# An antibody Fv on the helical face of a Spo0A domain

The surface covered by this antibody Fv was a group of helices and their adjoining loops, with aromatic side chains lying among polar and charged ones. It belonged to the sporulation initiation factor Spo0A domain protein from Thomasclavelia. Every structure and every effect on binding described here was predicted by computer, not measured.

Target sequence: MNREFSIVILPKDQMIEKNSRDKNIFIMKRLYEIFLSIGAPNHLNGFGYLVSAIKRSCSDIEILTEITKELYPSVAREYSTTSSRVEQSIRHIIKVIWSNGNLVELEKMFGYRAKHRPCNSEFISMVTDRLLSEYKIYNE

Starting design: VH: EVQLVESGGGLVQPGGSLRLSCAASGFTFSDYGMNWVRQAPGKGLEWVSWIDPSGSETYYADSVKGRFTISRDNAKNSLSLQMNSLRDEDTAVYYCARELFVPLSGDSNVWGQGTTVTVSS VL: DIQMTQSPSSVSASVGDRVTITCRASQGIGFMLAWYQQKPGKAPKFLIYAAEVLASGVPSRFSGSGSGTDFTLTISSLQPEDFATYYCLQASQPPLTFGGGTKVEIK

Numbering runs sequentially along each chain and follows no antibody scheme. Binder residues are marked VH or VL.

At the start, VH Trp50, Glu57 and Glu99 met the target loop carrying Asn42 and His43, while both chains leaned on target Tyr32. The backbone of CDR-L1 hydrogen-bonded to target Glu78 and Ser80, and VL Glu52 paired with target Lys55. Each trial began from the best design so far.

## The VH loops

Trial 1 combined VH Val102→Ala and VH Leu104→Ala. According to the prediction, this variant bound better than the starting design. VH Ala102 still rested against target Tyr32, as valine had, whereas VH Ala104 only grazed target Leu36, where leucine had packed. Elsewhere, VL Val53 gained a contact with target Lys29. Smaller side chains may have let CDR-H3 settle more comfortably, though neither mutation could be credited alone. Both were carried forward.

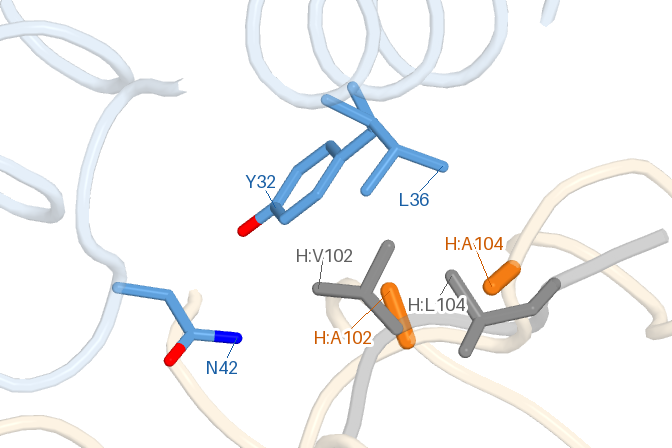
VH Val102→Ala and Leu104→Ala beside target Tyr32, Leu36 and Asn42, with old side chains in gray, new ones in orange and target residues in blue. In every panel, a dashed line is a polar contact in that particular model; the description keeps to bonds found in a majority of the models.

Trial 2 brought in VH Glu57→Gln and VL Pro94→Gly, and predicted affinity worsened. In the best design so far, VH Glu57 had no stable partner, and the glutamine merely brushed target Val96 and Asn100. VL position 94 touched target His43 lightly with either residue. These contacts did not explain the loss, although exchanging rigid proline for flexible glycine may have loosened CDR-L3. Neither mutation was kept.

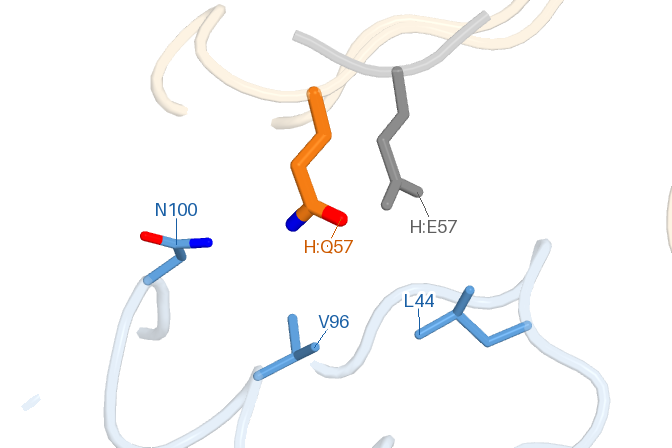
VH Glu57→Gln with target Leu44, Val96 and Asn100.

## CDR-L1 against the helices

Trial 3 paired VL Gly28→Gln with VL Phe31→Met. Introduced into the binder, they severely compromised computed affinity. Beforehand, the backbone of VL Gly28 had hydrogen-bonded to target Ser80, and VL Phe31 had lain against target Met28 and Lys55. The variant could not be placed reliably on the target, so there were no new contacts to interpret. The pair was discarded.

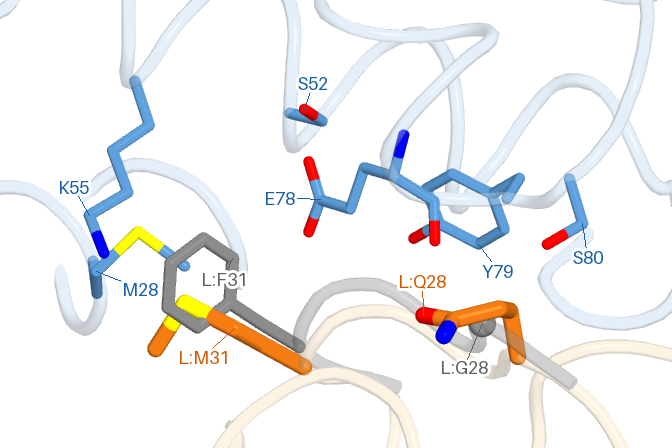
VL Gly28→Gln and Phe31→Met near target Met28, Lys55, Glu78, Tyr79 and Ser80.

With VL Phe31→Asn, in trial 4, affinity was expected to increase. Where the ring had packed against target Met28 and Lys55, asparagine made only glancing contacts with those residues and with target Tyr32, Val51, Ser52 and Tyr79. No new bond accounted for the gain. A small amide may simply have suited this partly polar patch better than a bulky ring did. VL Asn31 joined the best design so far.

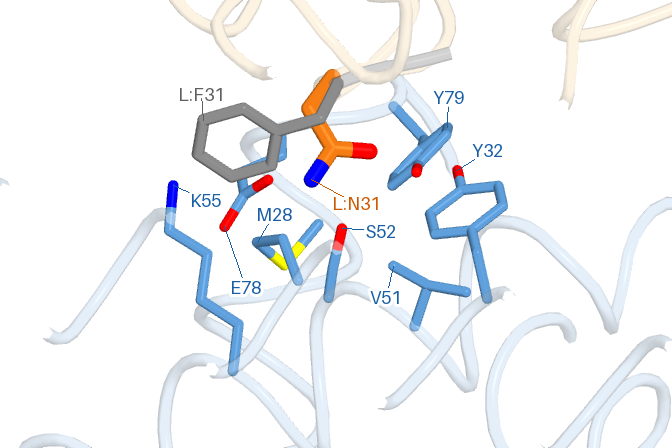
VL Phe31→Asn among target Met28, Tyr32, Val51, Ser52, Lys55 and Tyr79.

When introduced in trial 5, VL Met32→Thr greatly impaired modelled binding. Methionine had reached target Phe47, Gly48 and Tyr79, whereas threonine only skimmed target Tyr32, Gly48 and Tyr79. A contact that VH Glu57 had by then formed with target His43 also disappeared. Glycine in a helix leaves a hollow that a partner's side chain can fill, and threonine was probably too short to fill this one. The methionine stayed.

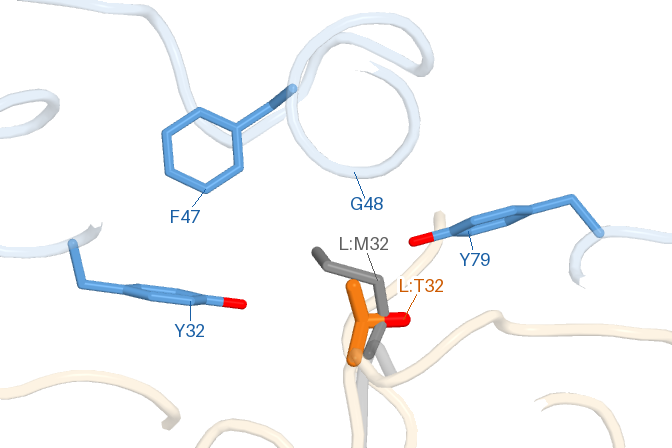
VL Met32→Thr facing target Tyr32, Phe47, Gly48 and Tyr79.

## Around target Tyr32 and Tyr79

In trial 6, VH Ala102→Tyr with VL Glu52→Arg seemed to hurt predicted binding badly. The alanine had sat against target Tyr32, and the glutamate had formed a salt bridge with target Lys55. No trustworthy arrangement emerged for the variant. Arginine could have been repelled by the lysine, and tyrosine could have crowded CDR-H3, but the trial did not separate these possibilities. Both mutations were dropped.

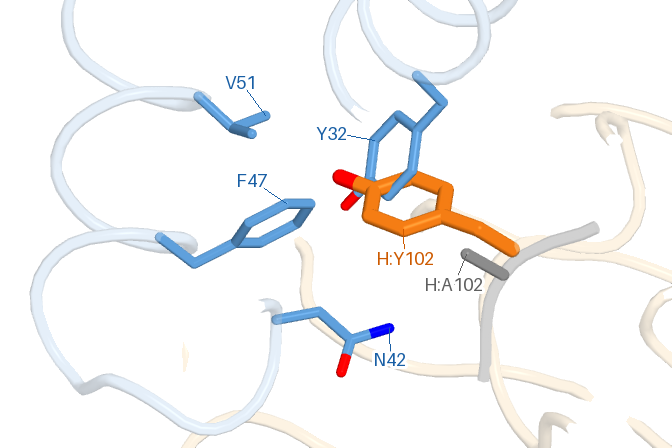
VH Ala102→Tyr, laid onto the earlier design's pose, with target Tyr32, Asn42, Phe47 and Val51.

Trial 7 made VL Gly28→Lys and VL Ser92→Tyr, and the prediction had this variant binding far worse than the best design so far. The lysine traded glycine's hydrogen bond to target Ser80 for one to the backbone of target Arg77, and leaned on target Tyr79. Where serine had scarcely reached target Asn45 and Tyr79, the tyrosine packed against both and against target Tyr49, to which it also hydrogen-bonded. New packing appeared at target Leu36, Phe47 and His43 as well.

However, VL Ile29 and Gly30 lost their backbone hydrogen bonds with target Glu78, and VH Glu57 left target His43. Main-chain pairing demands precise geometry, and it may have been worth more than all the added packing. The variant was set aside.

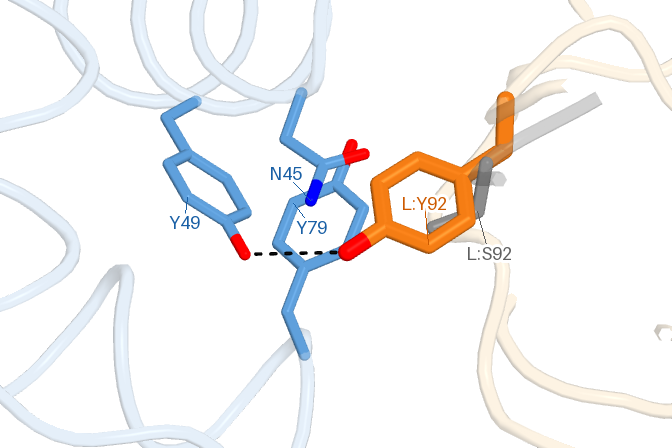
VL Ser92→Tyr with target Asn45, Tyr49 and Tyr79.

Trial 8 introduced VL Met32→Gln and VL Glu52→Met, and computed affinity was roughly maintained. Glutamine gave up target Phe47 but kept the packing against target Gly48 and Tyr79, and added a hydrogen bond to target Tyr32. VL Met52 exchanged the salt bridge to target Lys55 for contact with target Asn24 and Ile25. Among other shifts, VH Phe101 moved from target Tyr32 to Asn42, and the VL Gly64 backbone bonded to target Arg21. Gains and losses may have cancelled, and the best design so far was unchanged.

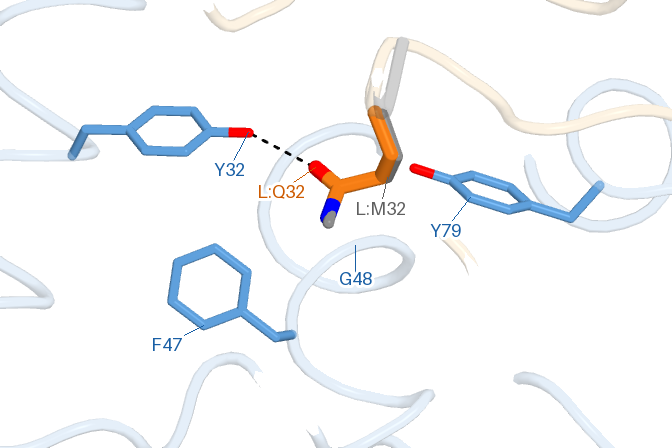
VL Met32→Gln beside target Tyr32, Phe47, Gly48 and Tyr79.

Introduced together in trial 9, VL Met32→Val and VL Tyr49→Ile gave a much weaker predicted affinity. Of methionine's partners, valine retained only target Tyr79, while the framework isoleucine still met target Tyr32, as its predecessor had. CDR-H3 also shifted, with VH Pro103 replacing VH Ala102 against target Tyr32. Valine is short and branched like threonine, so insufficient reach was again plausible, though the framework mutation may have contributed. Neither was retained.

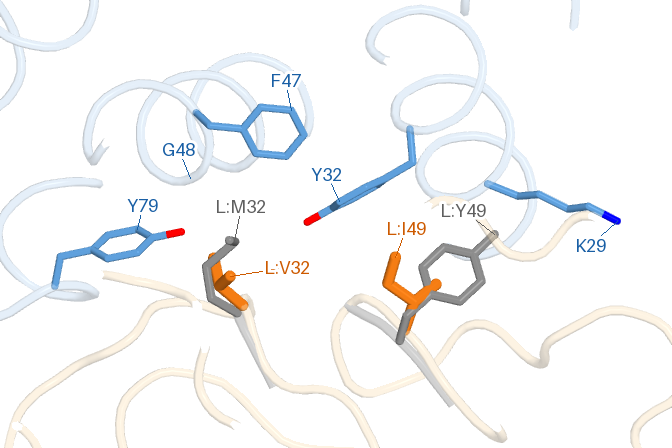
VL Met32→Val and Tyr49→Ile with target Lys29, Tyr32, Phe47, Gly48 and Tyr79.

With VH Pro103→Ala and VL Met32→Gln, in trial 10, affinity was expected to rise. Glutamine again lost target Phe47, kept target Gly48 and Tyr79, and hydrogen-bonded to target Tyr32. It offers nearly the reach of methionine, with a polar tip. VH Pro103 had only brushed target Leu36, and the alanine found no lasting partner, but its neighbours rearranged. VH Phe101 left target Tyr32 for Asn42 and His43, and VH Ala102 picked up target Phe47, while VH Glu57 and Tyr59 stopped packing against target His43.

Removing proline may have freed CDR-H3 to cover the ring that methionine had vacated. Neither mutation was tried alone, so the gain belonged to the pair, and both were carried forward.

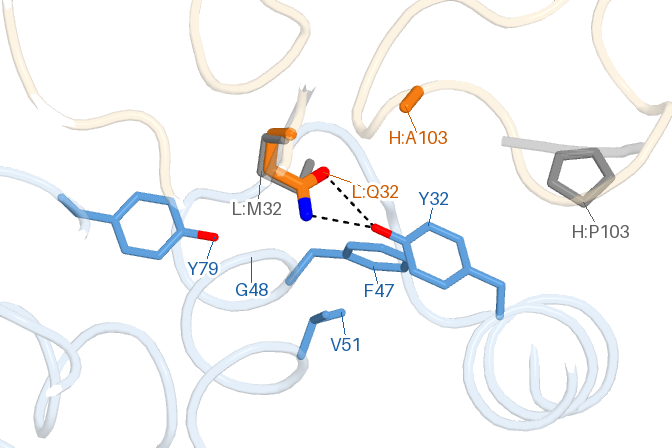
VL Met32→Gln and VH Pro103→Ala with target Tyr32, Phe47, Gly48, Val51 and Tyr79.

## The polar contacts and the aromatic patch

When introduced in trial 11, VH Glu57→Tyr and VL Ile29→Tyr sharply impaired modelled binding. At this stage VH Glu57 hydrogen-bonded to target His43, and VL Ile29 paired backbone to backbone with target Glu78. The variant had no dependable placement on the target. A bulky ring could have disturbed either site, but that remained conjecture, and both mutations were rejected.

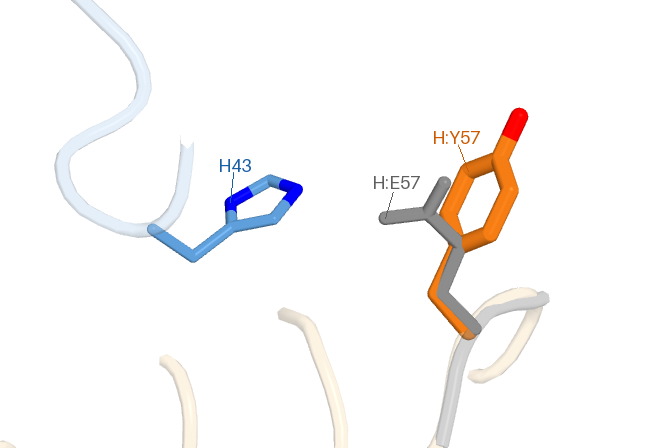
VH Glu57→Tyr, laid onto the earlier design's pose, beside target His43.

In trial 12, VH Ala102→Tyr alone seemed to hurt, giving a lower computed affinity. Alanine had nestled against target Asn42 and Phe47. Tyrosine kept target Phe47 and reached target Tyr32, but lost target Asn42. The position apparently suited a small residue that let the loop lie close, even with aromatic partners available. Alanine was kept.

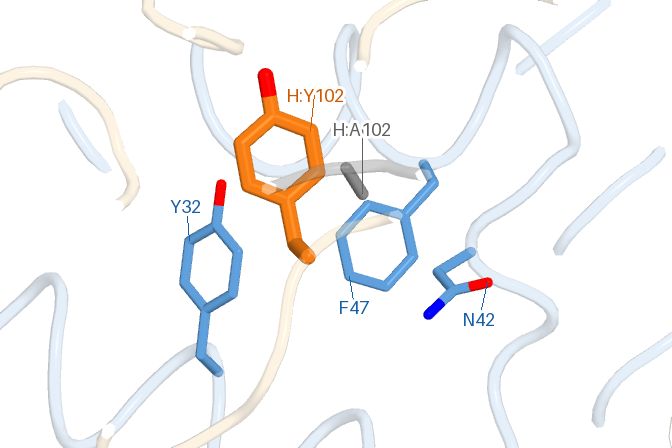
VH Ala102→Tyr among target Tyr32, Asn42 and Phe47.

According to the prediction for trial 13, the VL Gln32→Phe variant bound far worse than the best design so far. Glutamine had bonded to target Tyr32 while lying over target Gly48 and Tyr79, and phenylalanine yielded no reliable complex. Its ring could not supply that hydrogen bond, but methionine had been tolerated without one, so width and rigidity were likelier causes. The glutamine remained.

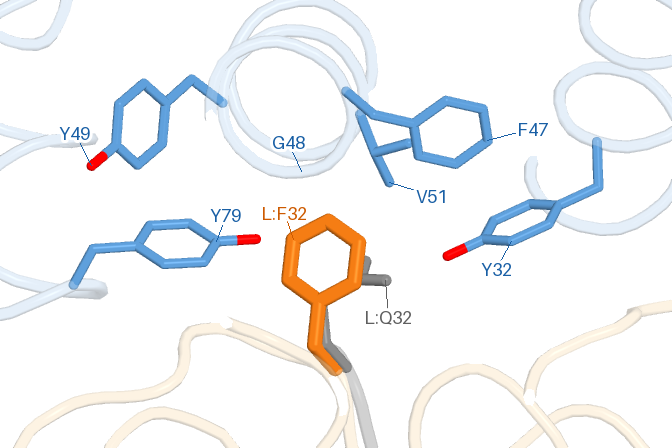
VL Gln32→Phe, laid onto the earlier design's pose, with target Tyr32, Phe47, Gly48 and Tyr79.

Trial 14 combined VL Gly28→Val and VL Glu52→Met, and predicted affinity worsened greatly. VL Gly28 had bonded to target Ser80, while VL Glu52 by now formed salt bridges with target Arg21 and Lys55 and rested on target Ile25. The variant's position was too uncertain to read. VL Met52 had been tolerated in trial 8, which cast suspicion on the valine, although the glutamate now had more to lose. Neither mutation was adopted.

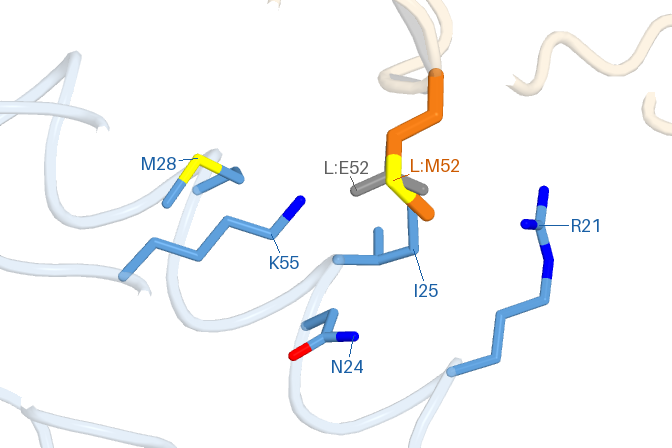
VL Glu52→Met, laid onto the earlier design's pose, near target Arg21, Asn24, Ile25 and Lys55.

Introduced in trial 15, VL Gly28→Leu and VL Gln32→Glu left computed affinity heavily compromised. The original residues had hydrogen-bonded to target Ser80 and Tyr32 respectively, and no convincing complex showed what became of those bonds. Leucine may have disfavored a backbone shape open to glycine, or glutamate may have buried an unpaired charge. The pair was not kept.

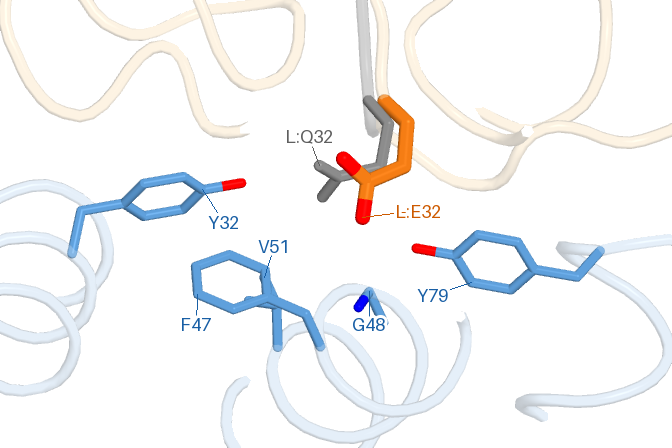
VL Gln32→Glu, laid onto the earlier design's pose, facing target Tyr32, Phe47, Gly48 and Tyr79.

## The whole interface

The best design overall came from trial 10 and carried VH Val102→Ala, Pro103→Ala and Leu104→Ala, with VL Phe31→Asn and Met32→Gln. It was predicted to bind far better than the start, through a confidently modelled interface.

Final design: VH: EVQLVESGGGLVQPGGSLRLSCAASGFTFSDYGMNWVRQAPGKGLEWVSWIDPSGSETYYADSVKGRFTISRDNAKNSLSLQMNSLRDEDTAVYYCARELFAAASGDSNVWGQGTTVTVSS VL: DIQMTQSPSSVSASVGDRVTITCRASQGIGNQLAWYQQKPGKAPKFLIYAAEVLASGVPSRFSGSGSGTDFTLTISSLQPEDFATYYCLQASQPPLTFGGGTKVEIK

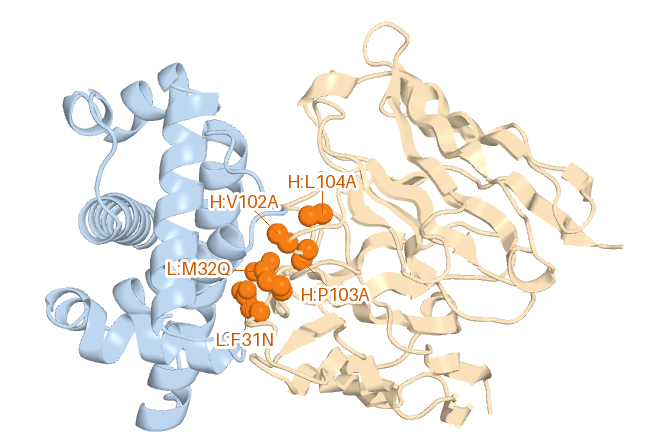
The final complex, with the target in pale blue, the binder in pale orange and side chains that differ from the start as orange spheres.

Against this target, the predictions favored a long, flexible, uncharged side chain at VL position 32, with glutamine able both to cover target Gly48 and Tyr79 and to bond to target Tyr32. They favored small residues at VH positions 102 to 104, and asparagine over phenylalanine at VL position 31. Around these, VL Tyr49 and Ala50 packed against target Tyr32, VH Trp50, Glu57, Glu99 and Phe101 offered rings and hydrogen bonds to target Asn42 and His43, and acidic VL Glu52 matched target Arg21 and Lys55.

The predictions also favored leaving VL Gly28, Ile29 and Gly30 intact, with their backbone bonded to target Glu78 and Ser80. Every variant that replaced VL Gly28 fared far worse, though each carried a second mutation. The other things to avoid were short branched or aromatic residues at VL position 32, tyrosine at VH position 102 and, less certainly, a negative charge at VL position 32 or a positive one at VL position 52.